Designing a nanobody against a bacterial DUF4365 domain-containing protein

Target sequence: MRHQYSVTQTFQVAHHATRELCAWLWTRPETIDVHSVEDDPAYQKLDVDLLWSTEKASYQVEIKADRLGHRTGNLFFETISNKEKQTPGCFLYTSAHLFFYYFTESRKLYILPMPATRTWFLSRLDQFPERETTTPIPGGYYTTVGRLVSLALLCQEVKGLHIVTIPKGLVF

Starting nanobody, numbered sequentially along the chain: QVQLVESGGGLVQAGGSLRLSCAASGFTSEPYTMAWYRQAPGKEREWVAAIILINGKIKYADSVKGRFTISRDNAKNTVYLQMNSLKPEDTAVYYCYVGEDARYWGQGTQVTVSA

Modelled complex:
Amino acid sequence: MRHQYSVTQTFQVAHHATRELCAWLWTRPETIDVHSVEDDPAYQKLDVDLLWSTEKASYQVEIKADRLGHRTGNLFFETISNKEKQTPGCFLYTSAHLFFYYFTESRKLYILPMPATRTWFLSRLDQFPERETTTPIPGGYYTTVGRLVSLALLCQEVKGLHIVTIPKGLVF
Amino acid sequence: QVQLVESGGGLVQAGGSLRLSCAASGFTSEPYTMAWYRQAPGKEREWVAAIILINGKIKYADSVKGRFTISRDNAKNTVYLQMNSLKPEDTAVYYCYVGEDARYWGQGTQVTVSA
């Protein structure tokens, strides 16, 4: 059972994760530019959080921060981000080339190629248990619906993923 | 308002040279990156050269190394691209890029290299 967090705590975790991942990308030797677009309406419509420009290519990147999932051996791929407002899950609709799934406690970043990871996920959908989680907000909650995906199975079957440990001390 | 104005494009024979300029104005903070990109007809925009102001490094795409030189005149807030030994495959619209808190693009300047 996933632990419940307030919307404020959820935003603080996501914002800190984005800052850490941006700082990490600036340490990569291939990096030309890194730019957060989380507040840009055009990229919000695409479910893209940052733009990473390298010597070889430019990447649109979506970020998911997961506080507890690494301990369970699972990723949580959201299919509905807010059930009450009918907000689609970012994993299903993102235009991103790379999906950064970041386990903040273990500092393990799974870099997932898109759409290949989505295609794999959908081809095996019946194997992944569906779960709901709730996030308290002023005056109520919102409900997120997703699937629990085994880390072991993902690493075994998804070609081209990368795993990185994010160093401590990149941001205050 | 941030303004980026490119100049210096044109028609040149293979083996020739051109110098592109990008006059940048209106910045309220120091940029992270100043760069040149190009886009040939029917192709995606591709990176050409950059000055990475965060660490001071200058980088070039493999296709232009040794032929192109990027430079900056801080006093005039102008970025240059000196293009030597031009080839027909260098034909493209060249765009000035500045990465600050926001991303800014110039309108582009056409470079055409005839055989």
């Amino acid at each position: 059972m996933r632990h419940q967090y307030s919307v404020t705590q959820t935003f603080q975790v996501a914002h800190h994760a984005t800052r850490e991942l941006c700082a990490w990308l600036w340490t990569r030797p291939e990096t030309i530019d890194v730019h957060s677009v989380e507040d840009d309406p055009a990229y919000q419509k695409l479910d893209v959080d940052l733009l990473w420009s390298t010597e070889k290519a430019s990447y649109q990147v979506e970020i998911k921060a997961d506080r507890l999932g690494h301990r369970t051996g699972n990723l949580f791929f959201e299919t509905i981000s807010n059930k009450e407002k009918q907000t689609p899950g970012c994993f299903l609709y993102t235009s991103a080339h790379l999906f950064f799934y970041y386990f903040t406690e273990s500092r393990k970043l799974y870099i997932l190629p898109m759409p290949a990871t989505r295609t794999w996920f959908l081809s095996r959908l019946d194997q992944f248990p569906e779960r709901e989680t709730t996030t308290p907000i002023p005056g109520g909650y919102y409900t997120t619906v997703g699937r629990l995906v085994s880390l072991a199975l993902l690493c075994q079957e998804v070609k081209g993923l990368h795993i990185v440990t994010i160093p401590k001390g990149l941001v205050f | 308002q941030v303004q980026l104005v490119e100049s210096g494009g044109g028609l040149v024979q293979a083996g020739g040279s051109l110098r592109l300029s990008c006059a940048a104005s209106g910045f309220t903070s120091e940029p992270y990156t100043m760069a040149w990109y190009r886009q040939a007809p029917g192709k995606e925009r591709e990176w050409v050269a950059a000055i990475i102001l965060i660490n001071g490094k200058i980088k070039y795409a493999d296709s232009v190394k040794g032929r192109f030189t990027i430079s900056r005149d801080n006093a005039k807030n102008t970025v240059y691209l000196q293009m030597n030994s031009l080839k027909p495959e260098d034909t493209a619209v060249y765009y000035c890029y500045v990465g600050e808190d926001a991303r800014y693009w110039g309108q582009g300047t056409q470079v055409t290299v005839s055989a």

None of these binders was made or tested, and all structures and binding effects were computed predictions.

1. The first design was G99P+R103Q, in the binder's CDR3. G99 had grazed target D33, while R103 had rested against target H35 and L51 and hydrogen-bonded to Y43. With these replacements, predicted engagement was far worse than for the starting nanobody, which remained the baseline. No reliable complex emerged. Glutamine may have lacked arginine's reach, or proline may have strained the loop.

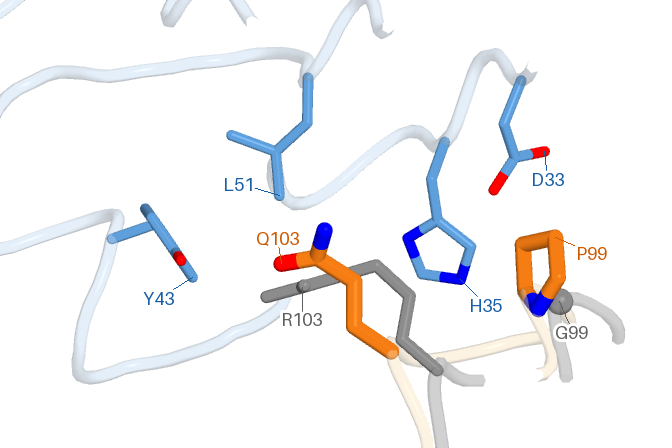
G99P+R103Q is overlaid on the baseline pose near target D33, H35, Y43 and L51, with old side chains gray, new ones orange and target residues blue. Only one of the repeated predictions is pictured each time, with dashes for its possible hydrogen bonds; the text follows the consensus of the predictions, so the two can differ.

2. K59N+R103V changed the same arginine and a CDR2 lysine. K59 had hydrogen-bonded to the target's P29 backbone, touched I32 and formed a salt bridge with E55. Modelled binding dropped sharply, leaving the binder's placement uncertain. Short, neutral asparagine could not supply a salt bridge, nor valine a side-chain hydrogen bond, so either might have been responsible.

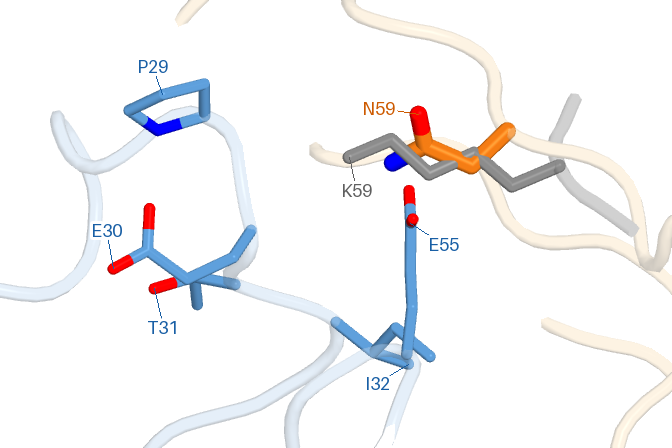
K59N is shown with target P29, E30, T31, I32 and E55.

3. I54L+G99T altered a CDR2 residue lying against target W26 and the glycine beside target D33. The pair appeared to impair predicted binding. Without a dependable structure, the cause stayed unclear, although both replacements changed side-chain shape at the interface.

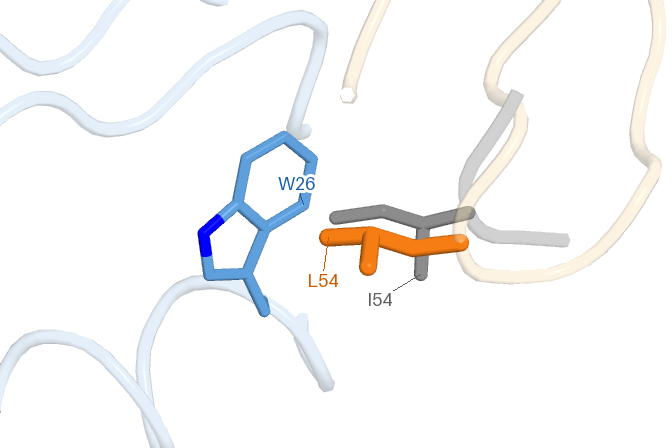
I54L is shown beside target W26.

4. I54V+G99Q changed those same neighbors of target W26 and D33. The predicted outcome was an improvement, and this design became the baseline. V54 touched target W26 and F172. Q99 lay against target D33 and H35, hydrogen-bonding to D33 and the V34 backbone. Binder Y32 also reached target F172, and binder T33 bonded to target D33. An amide where glycine had offered no side chain plausibly helped, though its effect was not separated from valine's.

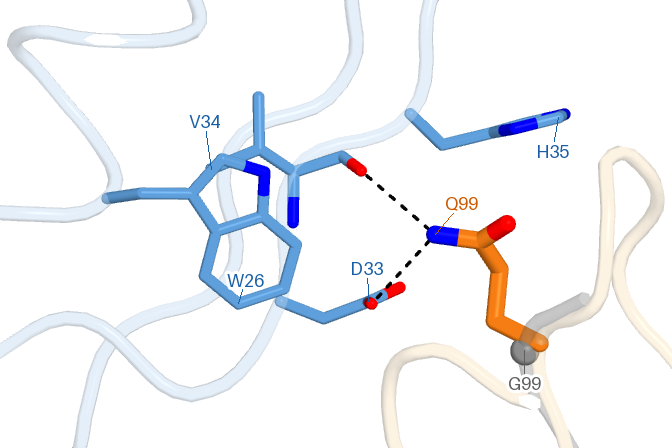
G99Q is shown with target W26, D33, V34 and H35.

5. N55P+Y97D replaced an asparagine that brushed target W26 and a tyrosine that leaned on and hydrogen-bonded to target D33. This binder was expected to bind far less avidly than the baseline, and it could not be placed reliably. The new aspartate may have repelled target D33, or proline may have distorted CDR2.

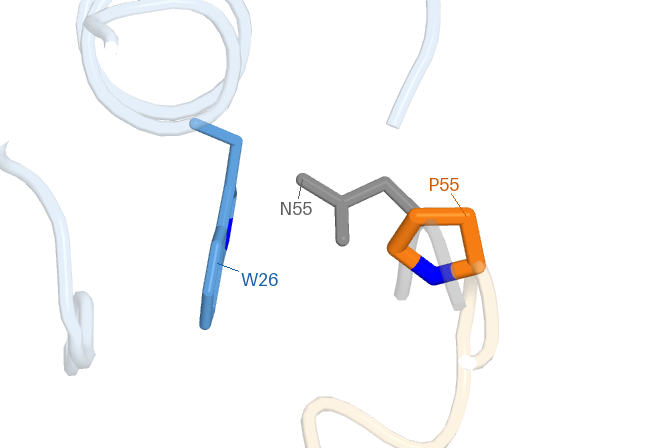
N55P is overlaid on the baseline pose beside target W26.

6. Next came Y32L+V54L+R103G. Binder Y32, in CDR1, and V54 had both contacted target W26 and F172, while R103 had met target H35, Y43 and L51. The target was engaged far worse in the prediction, with no trustworthy arrangement. Leucines may have fitted the aromatic patch poorly, and glycine left no side chain to take over from arginine.

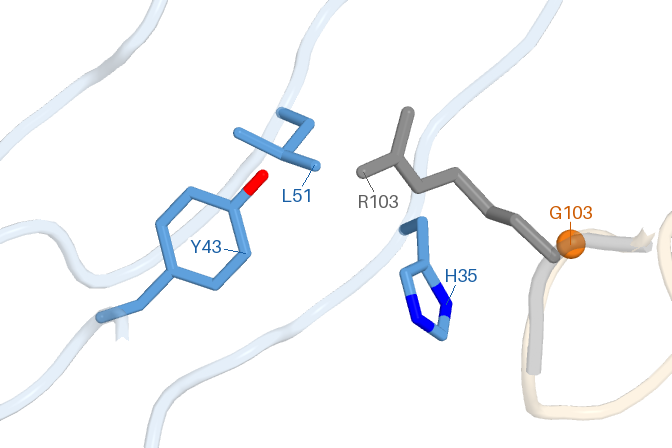
R103G is overlaid on the baseline pose near target H35, Y43 and L51.

7. I52N+K59D changed CDR2, where I52 had nestled against target W26 and I32, and K59 had paired with target E55. Computed binding fell steeply, and the new contacts were unresolved. Placing an acid near target E55 was a likely liability, possibly compounded by losing isoleucine's nonpolar surface.

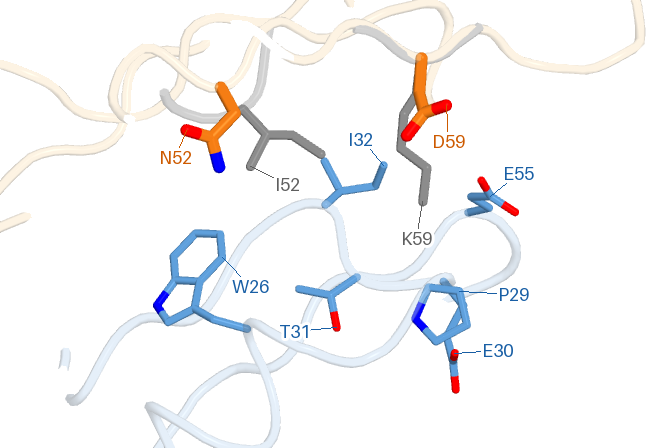
I52N+K59D is overlaid on the baseline pose near target W26, P29, I32 and E55.

8. N55S+K59L+D101N combined replacement of that lysine with changes at residues that only skimmed target W26 and H35. Together they appeared to impair modelled binding severely, and no convincing complex resulted. Because binder N55 and D101 had made so little contact, the lysine's lost polar interactions seemed the likeliest cause.

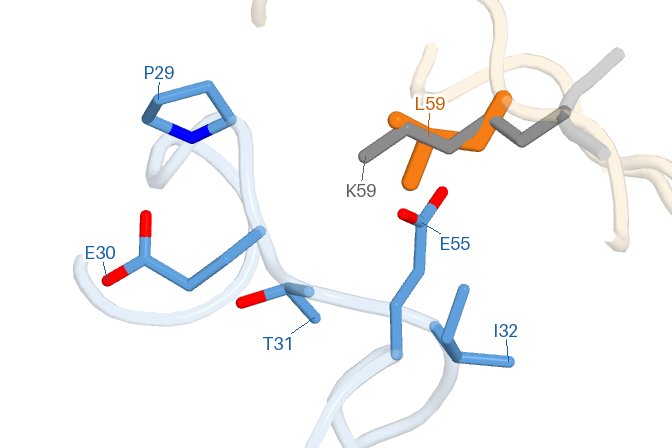
K59L is shown with target P29, E30, T31, I32 and E55.

9. T33L+V54I+K59N altered the binder's contacts with the target's aromatic patch and E55, along with a CDR1 threonine that had hydrogen-bonded to target D33 and the I32 backbone. The design was predicted to bind much less avidly than the baseline, in an uncertain orientation. Losing the threonine hydroxyl or the lysine charge could have explained this.

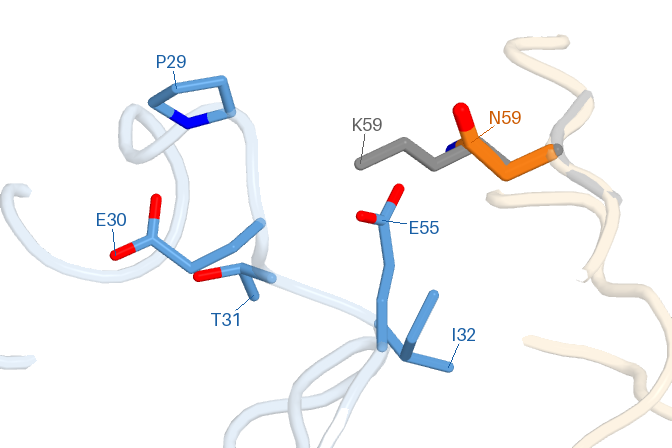
K59N is overlaid on the baseline pose near target P29, T31, I32 and E55.

10. T33Y+Y97R+D101N replaced the threonine and tyrosine bonded to target D33, plus the aspartate grazing target H35. The computed outcome was a large decline, without a dependable structure. Arginine might seem suited to a target aspartate, but its shape, or the bulk of the new tyrosine, may have disrupted the fit.

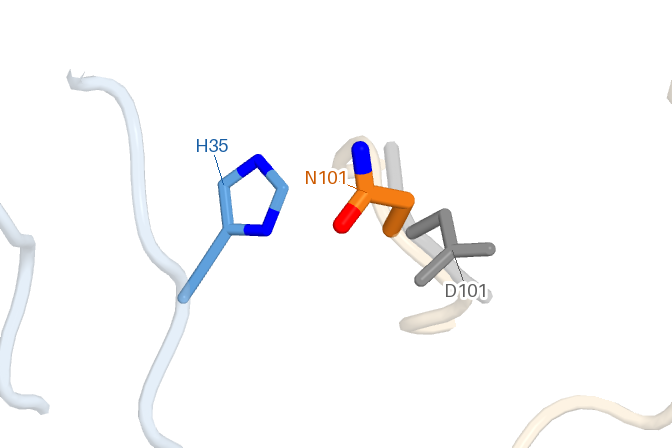
D101N is overlaid on the baseline pose beside target H35.

11. A50V+E100S changed a CDR2 alanine touching target I32 and a CDR3 glutamate with no persistent target contact. With both in place, predicted engagement was better, making this the new baseline. V50 still touched target I32. Binder framework residue W47 gained a hydrogen bond to the target's E55 backbone, and K59 to its T31 backbone, while binder T33 lost its bond to the target's I32 backbone. Valine may have filled the space more snugly, although removing the glutamate's charge could also have mattered.

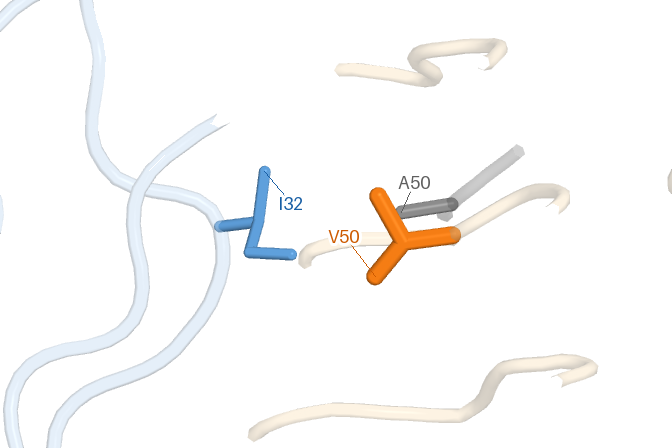
A50V is shown beside target I32.

12. K59W+Y97F+D101I followed. K59 had held target E55 and the P29 and T31 backbones, Y97 had bonded to target D33, and D101 had brushed target H35. Binding dropped heavily in the model, which found no reliable placement. Phenylalanine kept tyrosine's ring without its hydroxyl, and tryptophan traded charge for bulk, so lost polar contacts were a plausible cause.

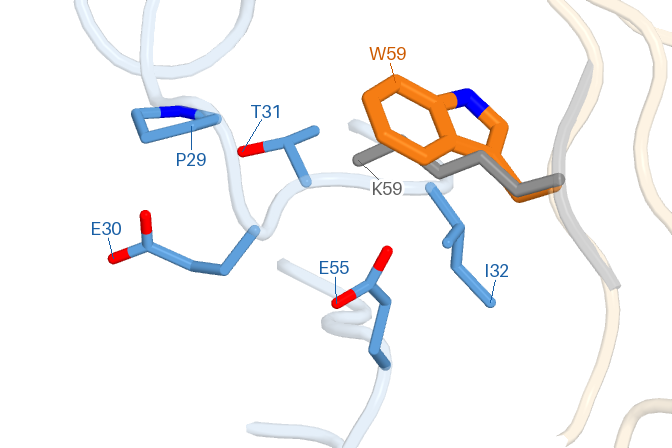
K59W is overlaid on the baseline pose near target P29, T31, I32 and E55.

13. N55D+K59R changed the asparagine at the edge of target W26 and the lysine paired with target E55. The pair appeared to weaken predicted binding greatly, leaving the contacts undetermined. Preserving the positive charge was not enough here. Arginine's broader tip may have fitted poorly, or the added acid may have been unfavorable.

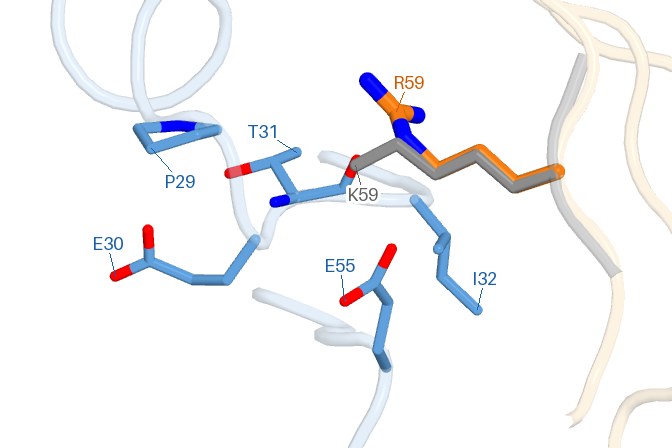
K59R is overlaid on the baseline pose near target P29, T31, I32 and E55.

14. V54P+Y97H+D101E altered the valine against target W26 and F172, the tyrosine bonded to target D33, and the aspartate near target H35. The modelled result was a steep decline, with no credible complex. Histidine may have fallen short of where tyrosine's hydroxyl reached, though the other replacements could have contributed.

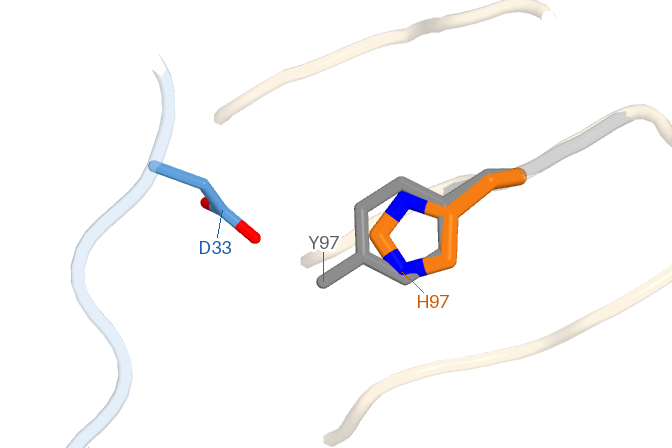
Y97H is overlaid on the baseline pose beside target D33.

15. In V50A+V54P+Q99N, the outgoing V50 had touched target I32, V54 had touched target W26 and F172, and Q99 had bonded to target D33, H35 and the V34 backbone. This binder was expected to bind less avidly than the baseline. A50 scarcely reached target I32, and P54 kept target F172 but lost W26, whereas N99 preserved glutamine's contacts. Binder W47 lost its bond to the target backbone, and T33 regained its own. Reduced nonpolar packing seemed the likeliest explanation.

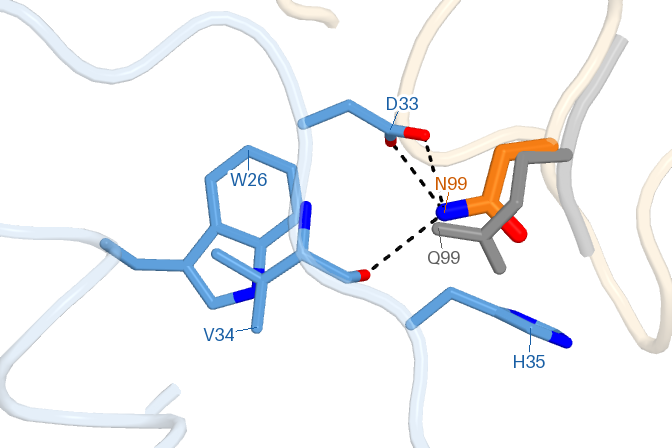
Q99N is shown with target W26, D33, V34 and H35.

16. I52Q+V54I+Q99N changed the isoleucine against target W26 and I32, the valine on the aromatic patch, and the glutamine along target D33 to H35. The target was predicted to be engaged better than by the baseline, and all three replacements were kept. Q52 still touched target W26 and now hydrogen-bonded to the T31 and I32 backbones, while I54 and N99 retained their predecessors' contacts. The added backbone bonds plausibly helped, although no replacement was tried alone. The earlier asparagine at binder position 52 had been shorter and accompanied by K59D.

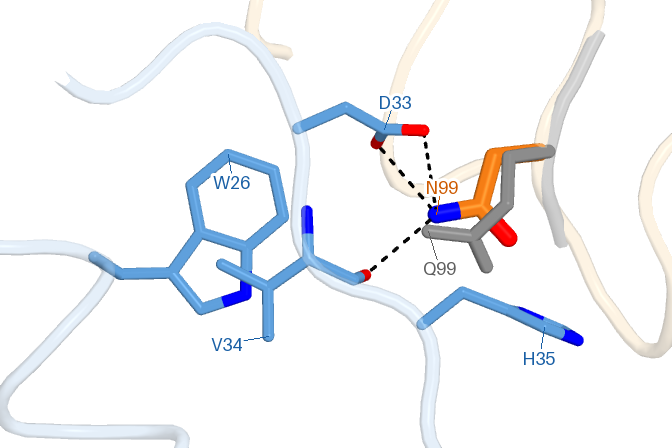
Q99N is shown with target W26, D33, V34 and H35.

Design 16 was the best overall, with far better predicted binding than the start and a confidently modelled interface. It carried A50V+I52Q+G99N+E100S, position 54 having returned to isoleucine.

Final sequence: QVQLVESGGGLVQAGGSLRLSCAASGFTSEPYTMAWYRQAPGKEREWVAVIQLINGKIKYADSVKGRFTISRDNAKNTVYLQMNSLKPEDTAVYYCYVNSDARYWGQGTQVTVSA

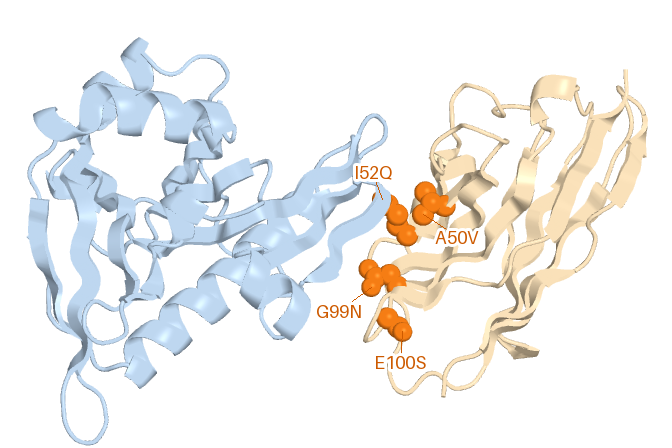
The final complex is shown with the target pale blue, the binder pale orange and side chains that differ from the start as orange spheres.

The predictions favored a binder that met the target's I32 to H35 strand with hydrogen bonds and flanked them with nonpolar packing. On the binder, that meant an amide at 99, glutamine at 52 reaching the target backbone, and the hydroxyls of T33 and Y97 facing target D33. Binder V50 and W47 covered target I32, while Y32 and valine or isoleucine at 54 met the target's W26 and F172 patch. Every improved design also kept the long, basic K59, paired with target E55, and R103, beside target H35, Y43 and L51.

The predictions disfavored designs that replaced binder K59, Y97 or R103, enlarged T33, introduced loop prolines, or put acids opposite target D33 or E55. Even similar side chains at 59 and 97 appeared only in poorly faring designs. Because replacements always came in groups, these cautions applied more firmly to the combinations than to any single residue.